Client: The target is a PAS fold protein from an unclassified Synechococcus, possibly a single domain of it. Its sequence is: MENLLSLVVNATDNCIYVKDRDLRFLFVNSAVSRLYEADAESMIGKSDIDFIAPEQSALFNEADRRVIDSGVKECFRFEIEIKGVIYIAEDHKFPVMIDGSRCVAGIGVLTPKAG

My starting nanobody is: QVQLQESGGGLVQAGGSLRLSCAASGSISSFLAMGWYRQAPGKEREFVAGITSFGSTNYADSVKGRFTISRDNAKNTVYLQMNSLKPEDTAVYYCAVRNINRLYGSFGNESDMDYWGQGTQVTVSS

Backbone model:
Amino acid sequence: MENLLSLVVNATDNCIYVKDRDLRFLFVNSAVSRLYEADAESMIGKSDIDFIAPEQSALFNEADRRVIDSGVKECFRFEIEIKGVIYIAEDHKFPVMIDGSRCVAGIGVLTPKAG
Amino acid sequence: QVQLQESGGGLVQAGGSLRLSCAASGSISSFLAMGWYRQAPGKEREFVAGITSFGSTNYADSVKGRFTISRDNAKNTVYLQMNSLKPEDTAVYYCAVRNINRLYGSFGNESDMDYWGQGTQVTVSS
Repeated sequence: MENLLSLVVNATDNCIYVKDRDLRFLFVNSAVSRLYEADAESMIGKSDIDFIAPEQSALFNEADRRVIDSGVKECFRFEIEIKGVIYIAEDHKFPVMIDGSRCVAGIGVLTPKAG
Repeated sequence: QVQLQESGGGLVQAGGSLRLSCAASGSISSFLAMGWYRQAPGKEREFVAGITSFGSTNYADSVKGRFTISRDNAKNTVYLQMNSLKPEDTAVYYCAVRNINRLYGSFGNESDMDYWGQGTQVTVSS
């Protein structure tokens, strides 16, 4: 039986994730699993480069590194094409302390770009 | 349309060096990824090296330590410095670019590249 937190974080279409200081996934919700077309358990311990284009993984990880290094949250907004559709992406990244280590968590919102 | 012009190919003795260039022009704003593929006679075209607009590089195992890719974003130009050349490096070298910001893709997958050059011959004699 899933607990309440799991039910809530998986009910949204927004991507929710946590990465450790080496930028490996500690947690992904079902929205991230659908986006990366990979099972959530298989993503734990792996990085963006294992699932998505090199230039996108570099872009995301550069922002992840900035948040971890500075300890200051950022909203990272960009355009991206997914299966032929252009989206406006807003990725809200913020630091989180887990077992004494500064990690990065984020909530990503994708909105189809109006034509 | 995007046009890619490779240059710098030629004949070189084994152990020598060549530097390839690929300049992109036409209906472009910027390239997210640029890279090199090669095709030897009787073989399938294979990935050699790629570089993202953020400077991340990737190399085929057969060329690591010998080839270096770099780019000049202001000129939309990519360079491939090829050192310690071997006869096995003989091939037509193609420049390829990906211009659109896509979530999926990789340098090792030809179908993810949007535009291709005409190729430049590199011949390494023993």

What is the site like?

Consultant: It spans helices, loops and a strand, mixing hydrophobic side chains with glutamates. All structures and binding changes here are predictions, not measurements. Numbering runs sequentially along each chain, without an antibody scheme. Substitutions are always the binder's, and each mutant is compared with the template, the best design so far.

Client: How would serine in place of Leu32, histidine in place of Asn101 and valine in place of Tyr104 change engagement?

Consultant: Predicted engagement weakens, and no reliable pose emerges. In the template, Leu32 lies against target Glu55, while Asn101 and Tyr104 hydrogen-bond to target Gln56 and Leu35's backbone, respectively. Any of these could matter.

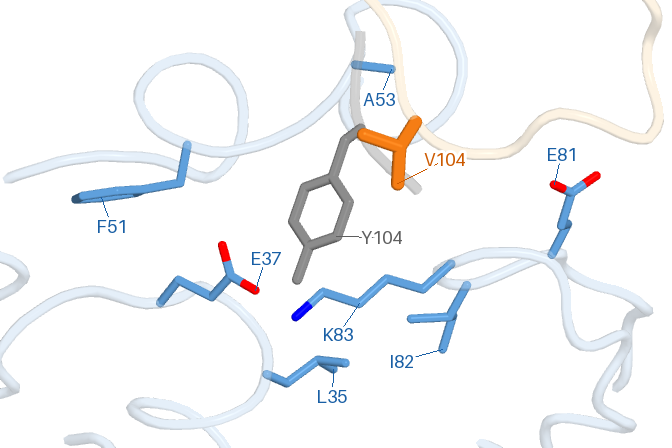
Valine in place of Tyr104 near target Leu35 and Glu37, with old side chains gray, new ones orange and target residues blue. Dashes in these pictures mark polar contacts in a single prediction; the discussion ignores those that don't recur across predictions.

Client: Would serine in place of Arg102, phenylalanine of Leu103, arginine of Gly105 and asparagine of Ser106 leave binding unaffected?

Consultant: No, predicted binding drops, with the placement uncertain. The template's Arg102 rests on target Glu81, and Leu103 nestles among target Leu35, Ile52, Ile80 and Ile82, where a rigid ring may fit poorly.

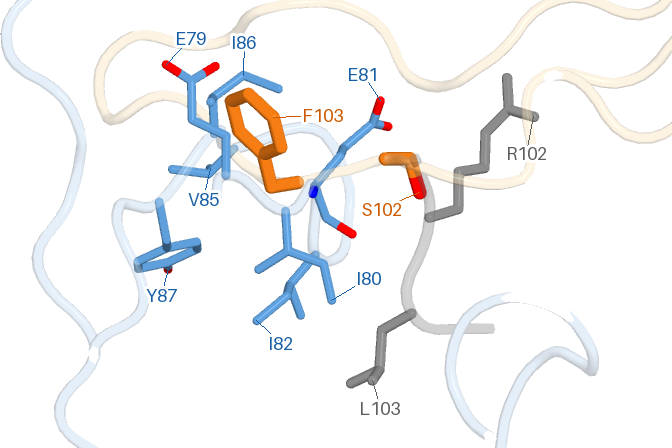
Phenylalanine in place of Leu103 and serine of Arg102, with target Ile80, Glu81 and Ile82.

Client: How would you characterise the bound state with tryptophan in place of Phe54, tyrosine of Ile100, glycine of Leu103 and leucine of Gly105?

Consultant: It is predicted to be destabilised, with no dependable pose. Glycine removes Leu103's hydrophobic side chain, and tryptophan alters Phe54's contact with target Leu59, but their effects cannot be separated.

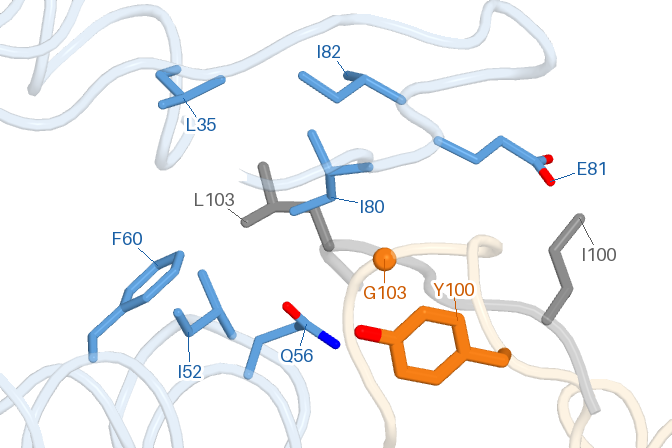
Glycine in place of Leu103 and tyrosine of Ile100, with target Leu35, Ile52 and Ile80.

Client: What happens to engagement with isoleucine in place of Thr52, lysine of Arg98, proline of Leu103 and arginine of Tyr104?

Consultant: Modelled engagement weakens, and the pose is unresolved. The template's Arg98 forms a salt bridge with target Glu55, and Leu103 makes backbone hydrogen bonds with target Ala53 and Glu81. Proline, lacking an amide hydrogen, could disrupt that pairing.

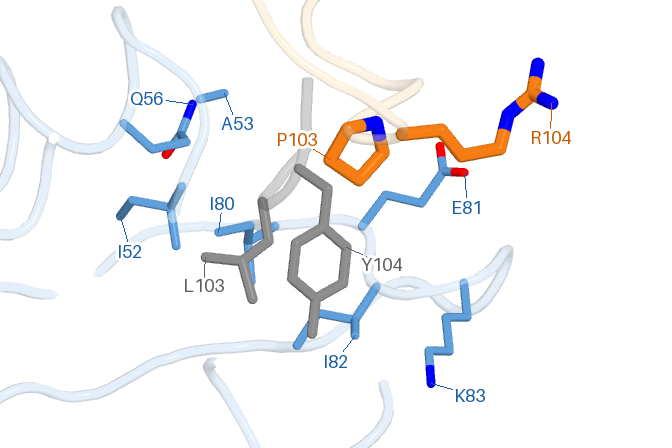
Proline in place of Leu103 and arginine of Tyr104, with target Ala53, Glu81 and Ile82.

Client: Is it true that methionine in place of Asn101 would leave binding unaffected?

Consultant: No, predicted binding rises. Asparagine hydrogen-bonds to target Gln56 and touches Ile80. Methionine touches both, reaches target Leu59, Phe60 and Phe78, and pairs its backbone with target Glu79 and Glu81. Filling this hydrophobic pocket apparently outweighs losing the Gln56 bond and Arg98's salt bridge. This mutant becomes the template.

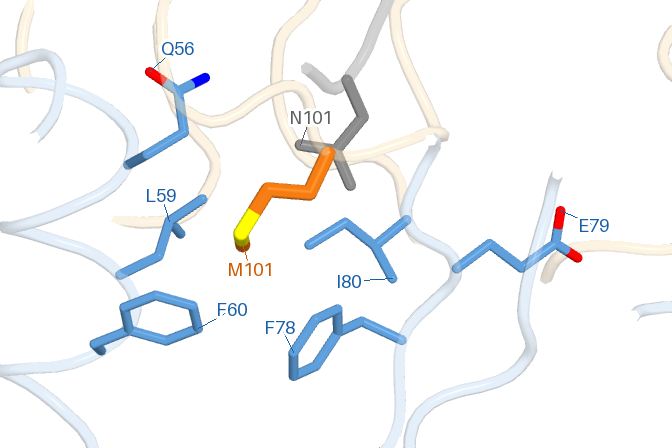
Methionine in place of Asn101, with target Leu59, Phe60, Phe78 and Ile80.

Client: How does the bound state respond to proline in place of Phe54, arginine of Ser56, alanine of Gly105 and arginine of Ser106?

Consultant: It is predicted to be stabilised. Proline retains phenylalanine's contacts with target Leu59 and Glu62, and Ala105 gains a backbone hydrogen bond to target Gln56. The arginines only graze the target, though their charge may suit its acidic surface. No substitution earns sole credit, and all four carry forward.

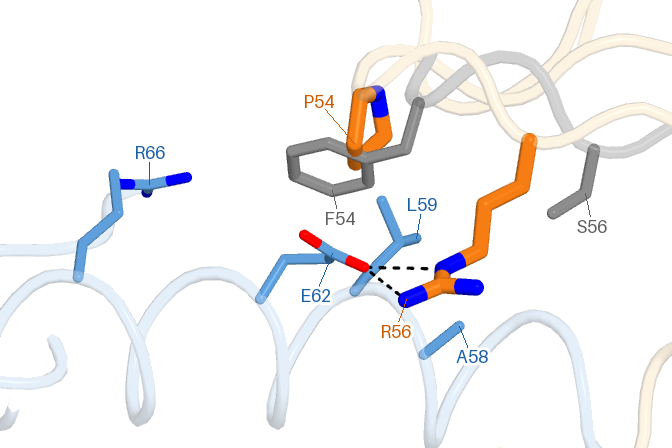
Proline in place of Phe54 and arginine of Ser56, with target Ala58, Leu59 and Glu62.

Client: How would leucine in place of Pro54, asparagine of Tyr104 and aspartate of Gly108 change engagement?

Consultant: Predicted engagement strengthens. The pose shifts, and position 54 moves from target Leu59 and Glu62 to target Pro54, Glu55 and Ala58. Asn104 trades tyrosine's contact with target Ile52 for a hydrogen bond to Glu37, while Asp108 makes no lasting contact. In CDR1, Ile28 and Ser29 now reach target Phe76, Phe78 and Glu79, which may explain the gain. This is the new template.

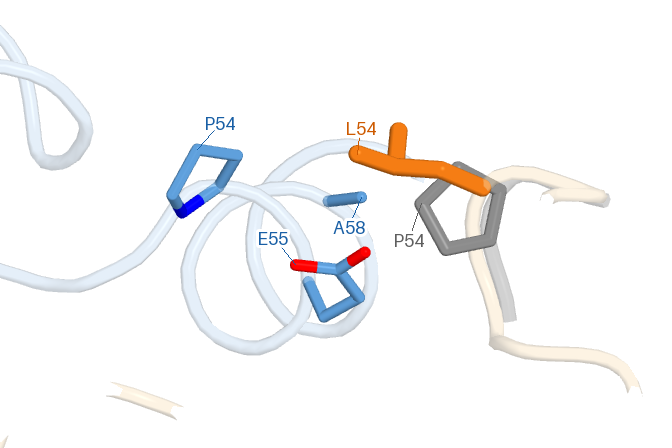
Leucine in place of Pro54, with target Pro54, Glu55 and Ala58.

Client: Would binding be unaffected by glutamate in place of Ser30, leucine of Phe31 and serine of Arg56?

Consultant: No, computed binding drops. Ser56 loses the salt bridge arginine now makes with target Glu55, and Glu30 only brushes target Phe76, where serine sits snugly. The pose moves, and Ile28 and Ser29 lose their new contacts.

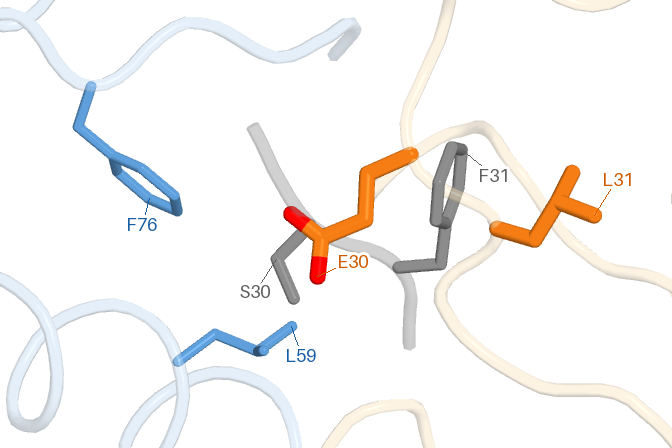
Glutamate in place of Ser30 and leucine of Phe31, with target Leu59 and Phe76.

Client: How would glutamine in place of Leu32, phenylalanine of Asn99 and methionine of Phe107 affect the bound state?

Consultant: The model has it destabilised. Leu32's contacts with target Glu55, Gln56 and Leu59 fade, as do Phe107's with target Ala53 and Glu55. Phenylalanine cannot make Asn99's hydrogen bond to target Glu79, and the Ile28 and Ser29 packing goes again.

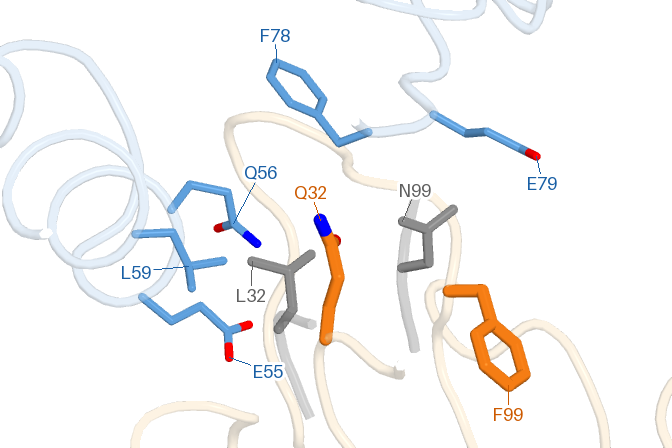
Glutamine in place of Leu32 and phenylalanine of Asn99, with target Gln56, Leu59 and Glu79.

Client: What of engagement with tryptophan in place of Phe31, asparagine of Thr52, valine of Arg56 and lysine of Met101?

Consultant: Predicted engagement weakens sharply, leaving no credible pose. Thr52 and Arg56 both bond to target Glu55 in the template, and lysine would bring a charge into Met101's hydrophobic pocket. Either disturbance could be costly.

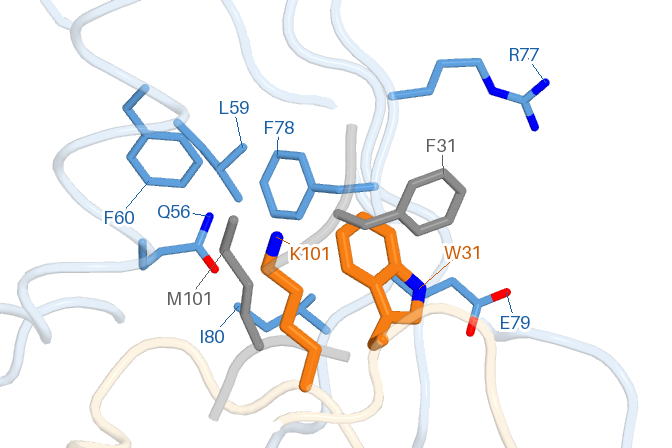
Lysine in place of Met101 and tryptophan of Phe31, with target Leu59, Phe60 and Phe78.

Client: Would lysine in place of Asn58, phenylalanine of Asn99, methionine of Leu103 and arginine of Asn104 leave binding unaffected?

Consultant: No, binding is expected to drop. Arg104 turns the hydrogen bond with target Glu37 into a salt bridge, but Met103 loses target Ile80, Phe99 loses the bond to target Glu79, and the Ile28 and Ser29 packing disappears. Position 58 stays clear of the target.

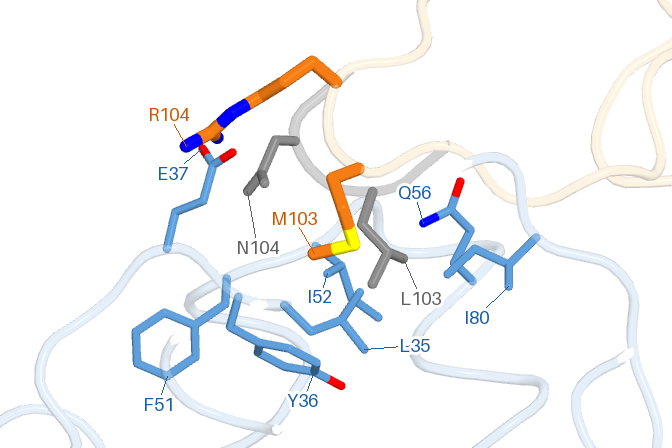
Methionine in place of Leu103 and arginine of Asn104, with target Tyr36, Glu37 and Ile80.

Client: How would you describe the bound state with tyrosine in place of both Thr52 and Ile100, and histidine of Arg102?

Consultant: It is greatly destabilised in the prediction, with no trustworthy pose. The template's Ile100 fits against target Glu79, Ile80, Glu81 and Ile86, and Arg102 forms a salt bridge with Glu81. Tyrosines may crowd the interface, and mostly neutral histidine replaces that charge poorly.

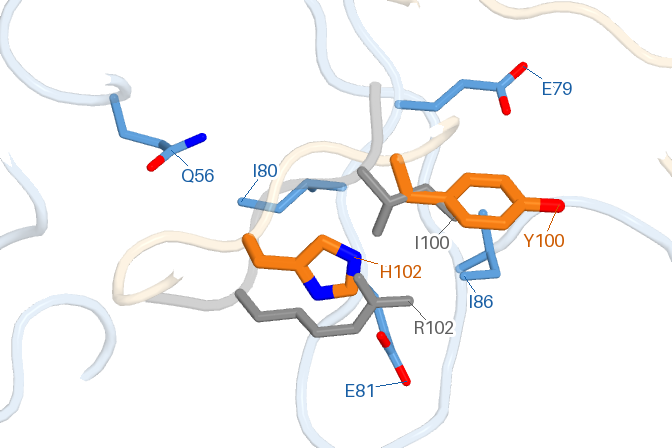
Tyrosine in place of Ile100 and histidine of Arg102, with target Ile80, Glu81 and Ile86.

Client: How would tyrosine in place of Ser30 change engagement?

Consultant: Predicted engagement weakens greatly. Serine sits against target Phe76, whereas tyrosine lies on target Leu59. Neighbouring Ser29 loses Phe76 and its hydrogen bonds to the backbone of target Arg77. A large side chain here seems to prise CDR1 off the strand.

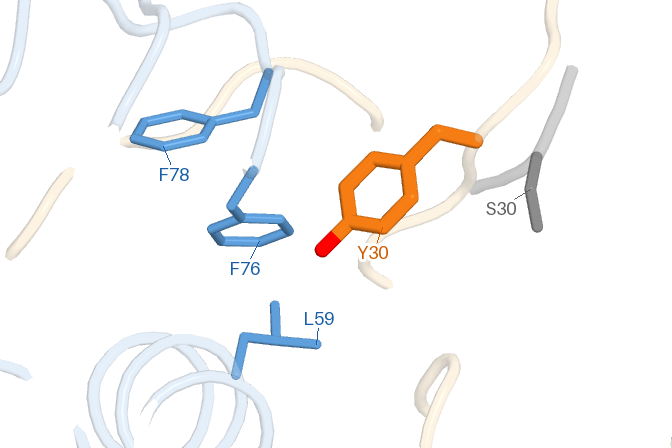
Tyrosine in place of Ser30, with target Leu59, Phe76 and Phe78.

Client: Is binding unaffected by alanine in place of Ser29, leucine of Ser30 and aspartate of Ser53?

Consultant: No, predicted binding falls steeply, and the placement is unclear. Alanine lacks the hydroxyl Ser29 offers target Arg77's backbone, and leucine again enlarges position 30. Ser53 bonds to the backbone of target Glu55, whose charge might repel aspartate.

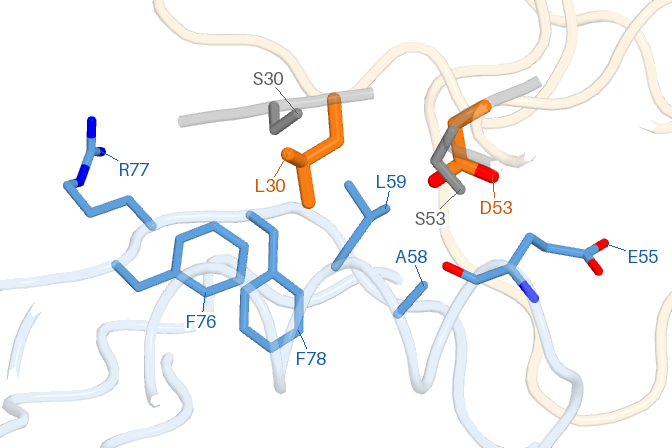
Aspartate in place of Ser53 and leucine of Ser30, with target Glu55, Leu59 and Phe76.

Client: How does the bound state fare with lysine in place of Arg56, leucine of Ile100, serine of Leu103 and arginine of Tyr115?

Consultant: It is predicted to be strongly destabilised, without a convincing pose. Serine probably cannot replace Leu103's packing against target Leu35, Tyr36, Ile52 and Ile80. Tyr115's hydrogen bonds to target Glu79 and Lys113 are also at stake.

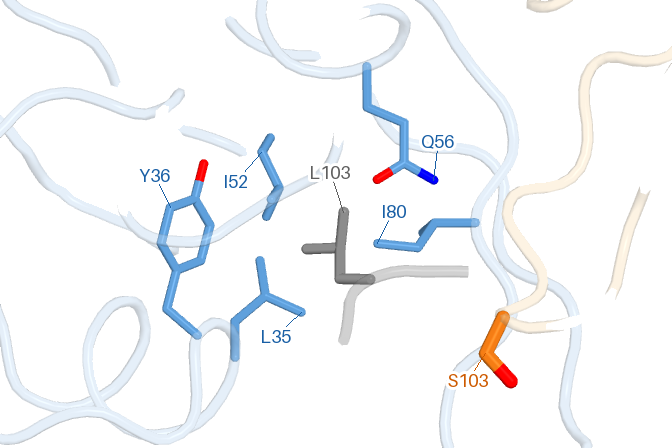
Serine in place of Leu103, with target Leu35, Tyr36, Ile52 and Ile80.

Client: How would glutamine in place of Leu32, lysine of Asn99, isoleucine of Leu103 and proline of Asn104 alter engagement?

Consultant: Modelled engagement weakens. Ile103 adds target Phe60, and Lys99 and Arg106 form salt bridges with target Glu79 and Glu37, respectively. However, Gln32 keeps only target Gln56, Pro104 loses the hydrogen bond to Glu37, and the Ile28 and Ser29 packing vanishes. Those losses appear to dominate.

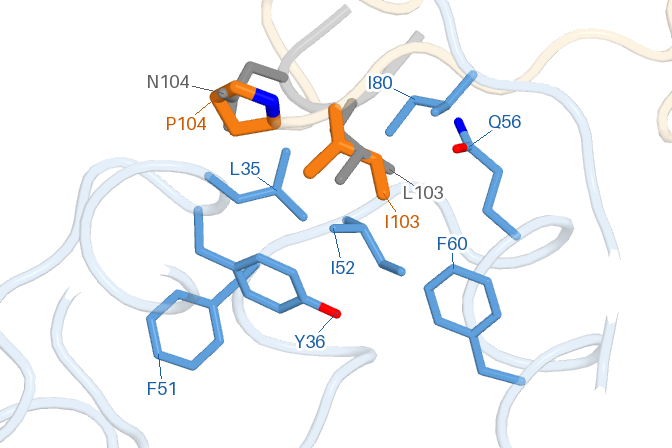
Isoleucine in place of Leu103 and proline of Asn104, with target Tyr36, Ile52 and Phe60.

Client: Which design is best overall?

Consultant: The template carrying Leu54, Arg56, Met101, Asn104, Ala105, Arg106 and Asp108. It is predicted to bind far better than the start, with moderate confidence in its interface: QVQLQESGGGLVQAGGSLRLSCAASGSISSFLAMGWYRQAPGKEREFVAGITSLGRTNYADSVKGRFTISRDNAKNTVYLQMNSLKPEDTAVYYCAVRNIMRLNARFDNESDMDYWGQGTQVTVSS

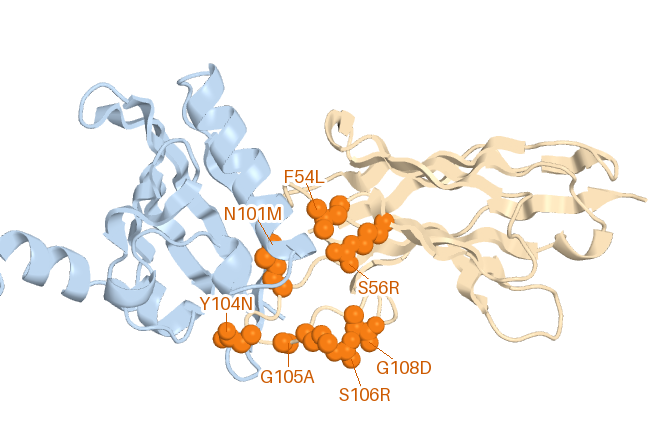
The whole final complex, target pale blue and binder pale orange, with side chains that differ from the start as orange spheres.

Client: What does this target want from a binder?

Consultant: The predictions favor methionine at binder position 101, filling the pocket of target Leu59, Phe60, Phe78 and Ile80, and a small residue at 30, letting Ile28 and Ser29 lie along the target strand. Only 101 and 30 are changed alone, so the rest is less certain.

Favored designs keep hydrophobic Leu32, Ile100 and Leu103, and give the target's glutamates polar partners: Thr52 and Arg56 for Glu55, Asn99 and Tyr115 for Glu79, Arg102 for Glu81, and Asn104 for Glu37. The predictions argue against bulk at 30, charge at 101, shrinking 103, and gaining salt bridges at the expense of CDR1's hold on the strand.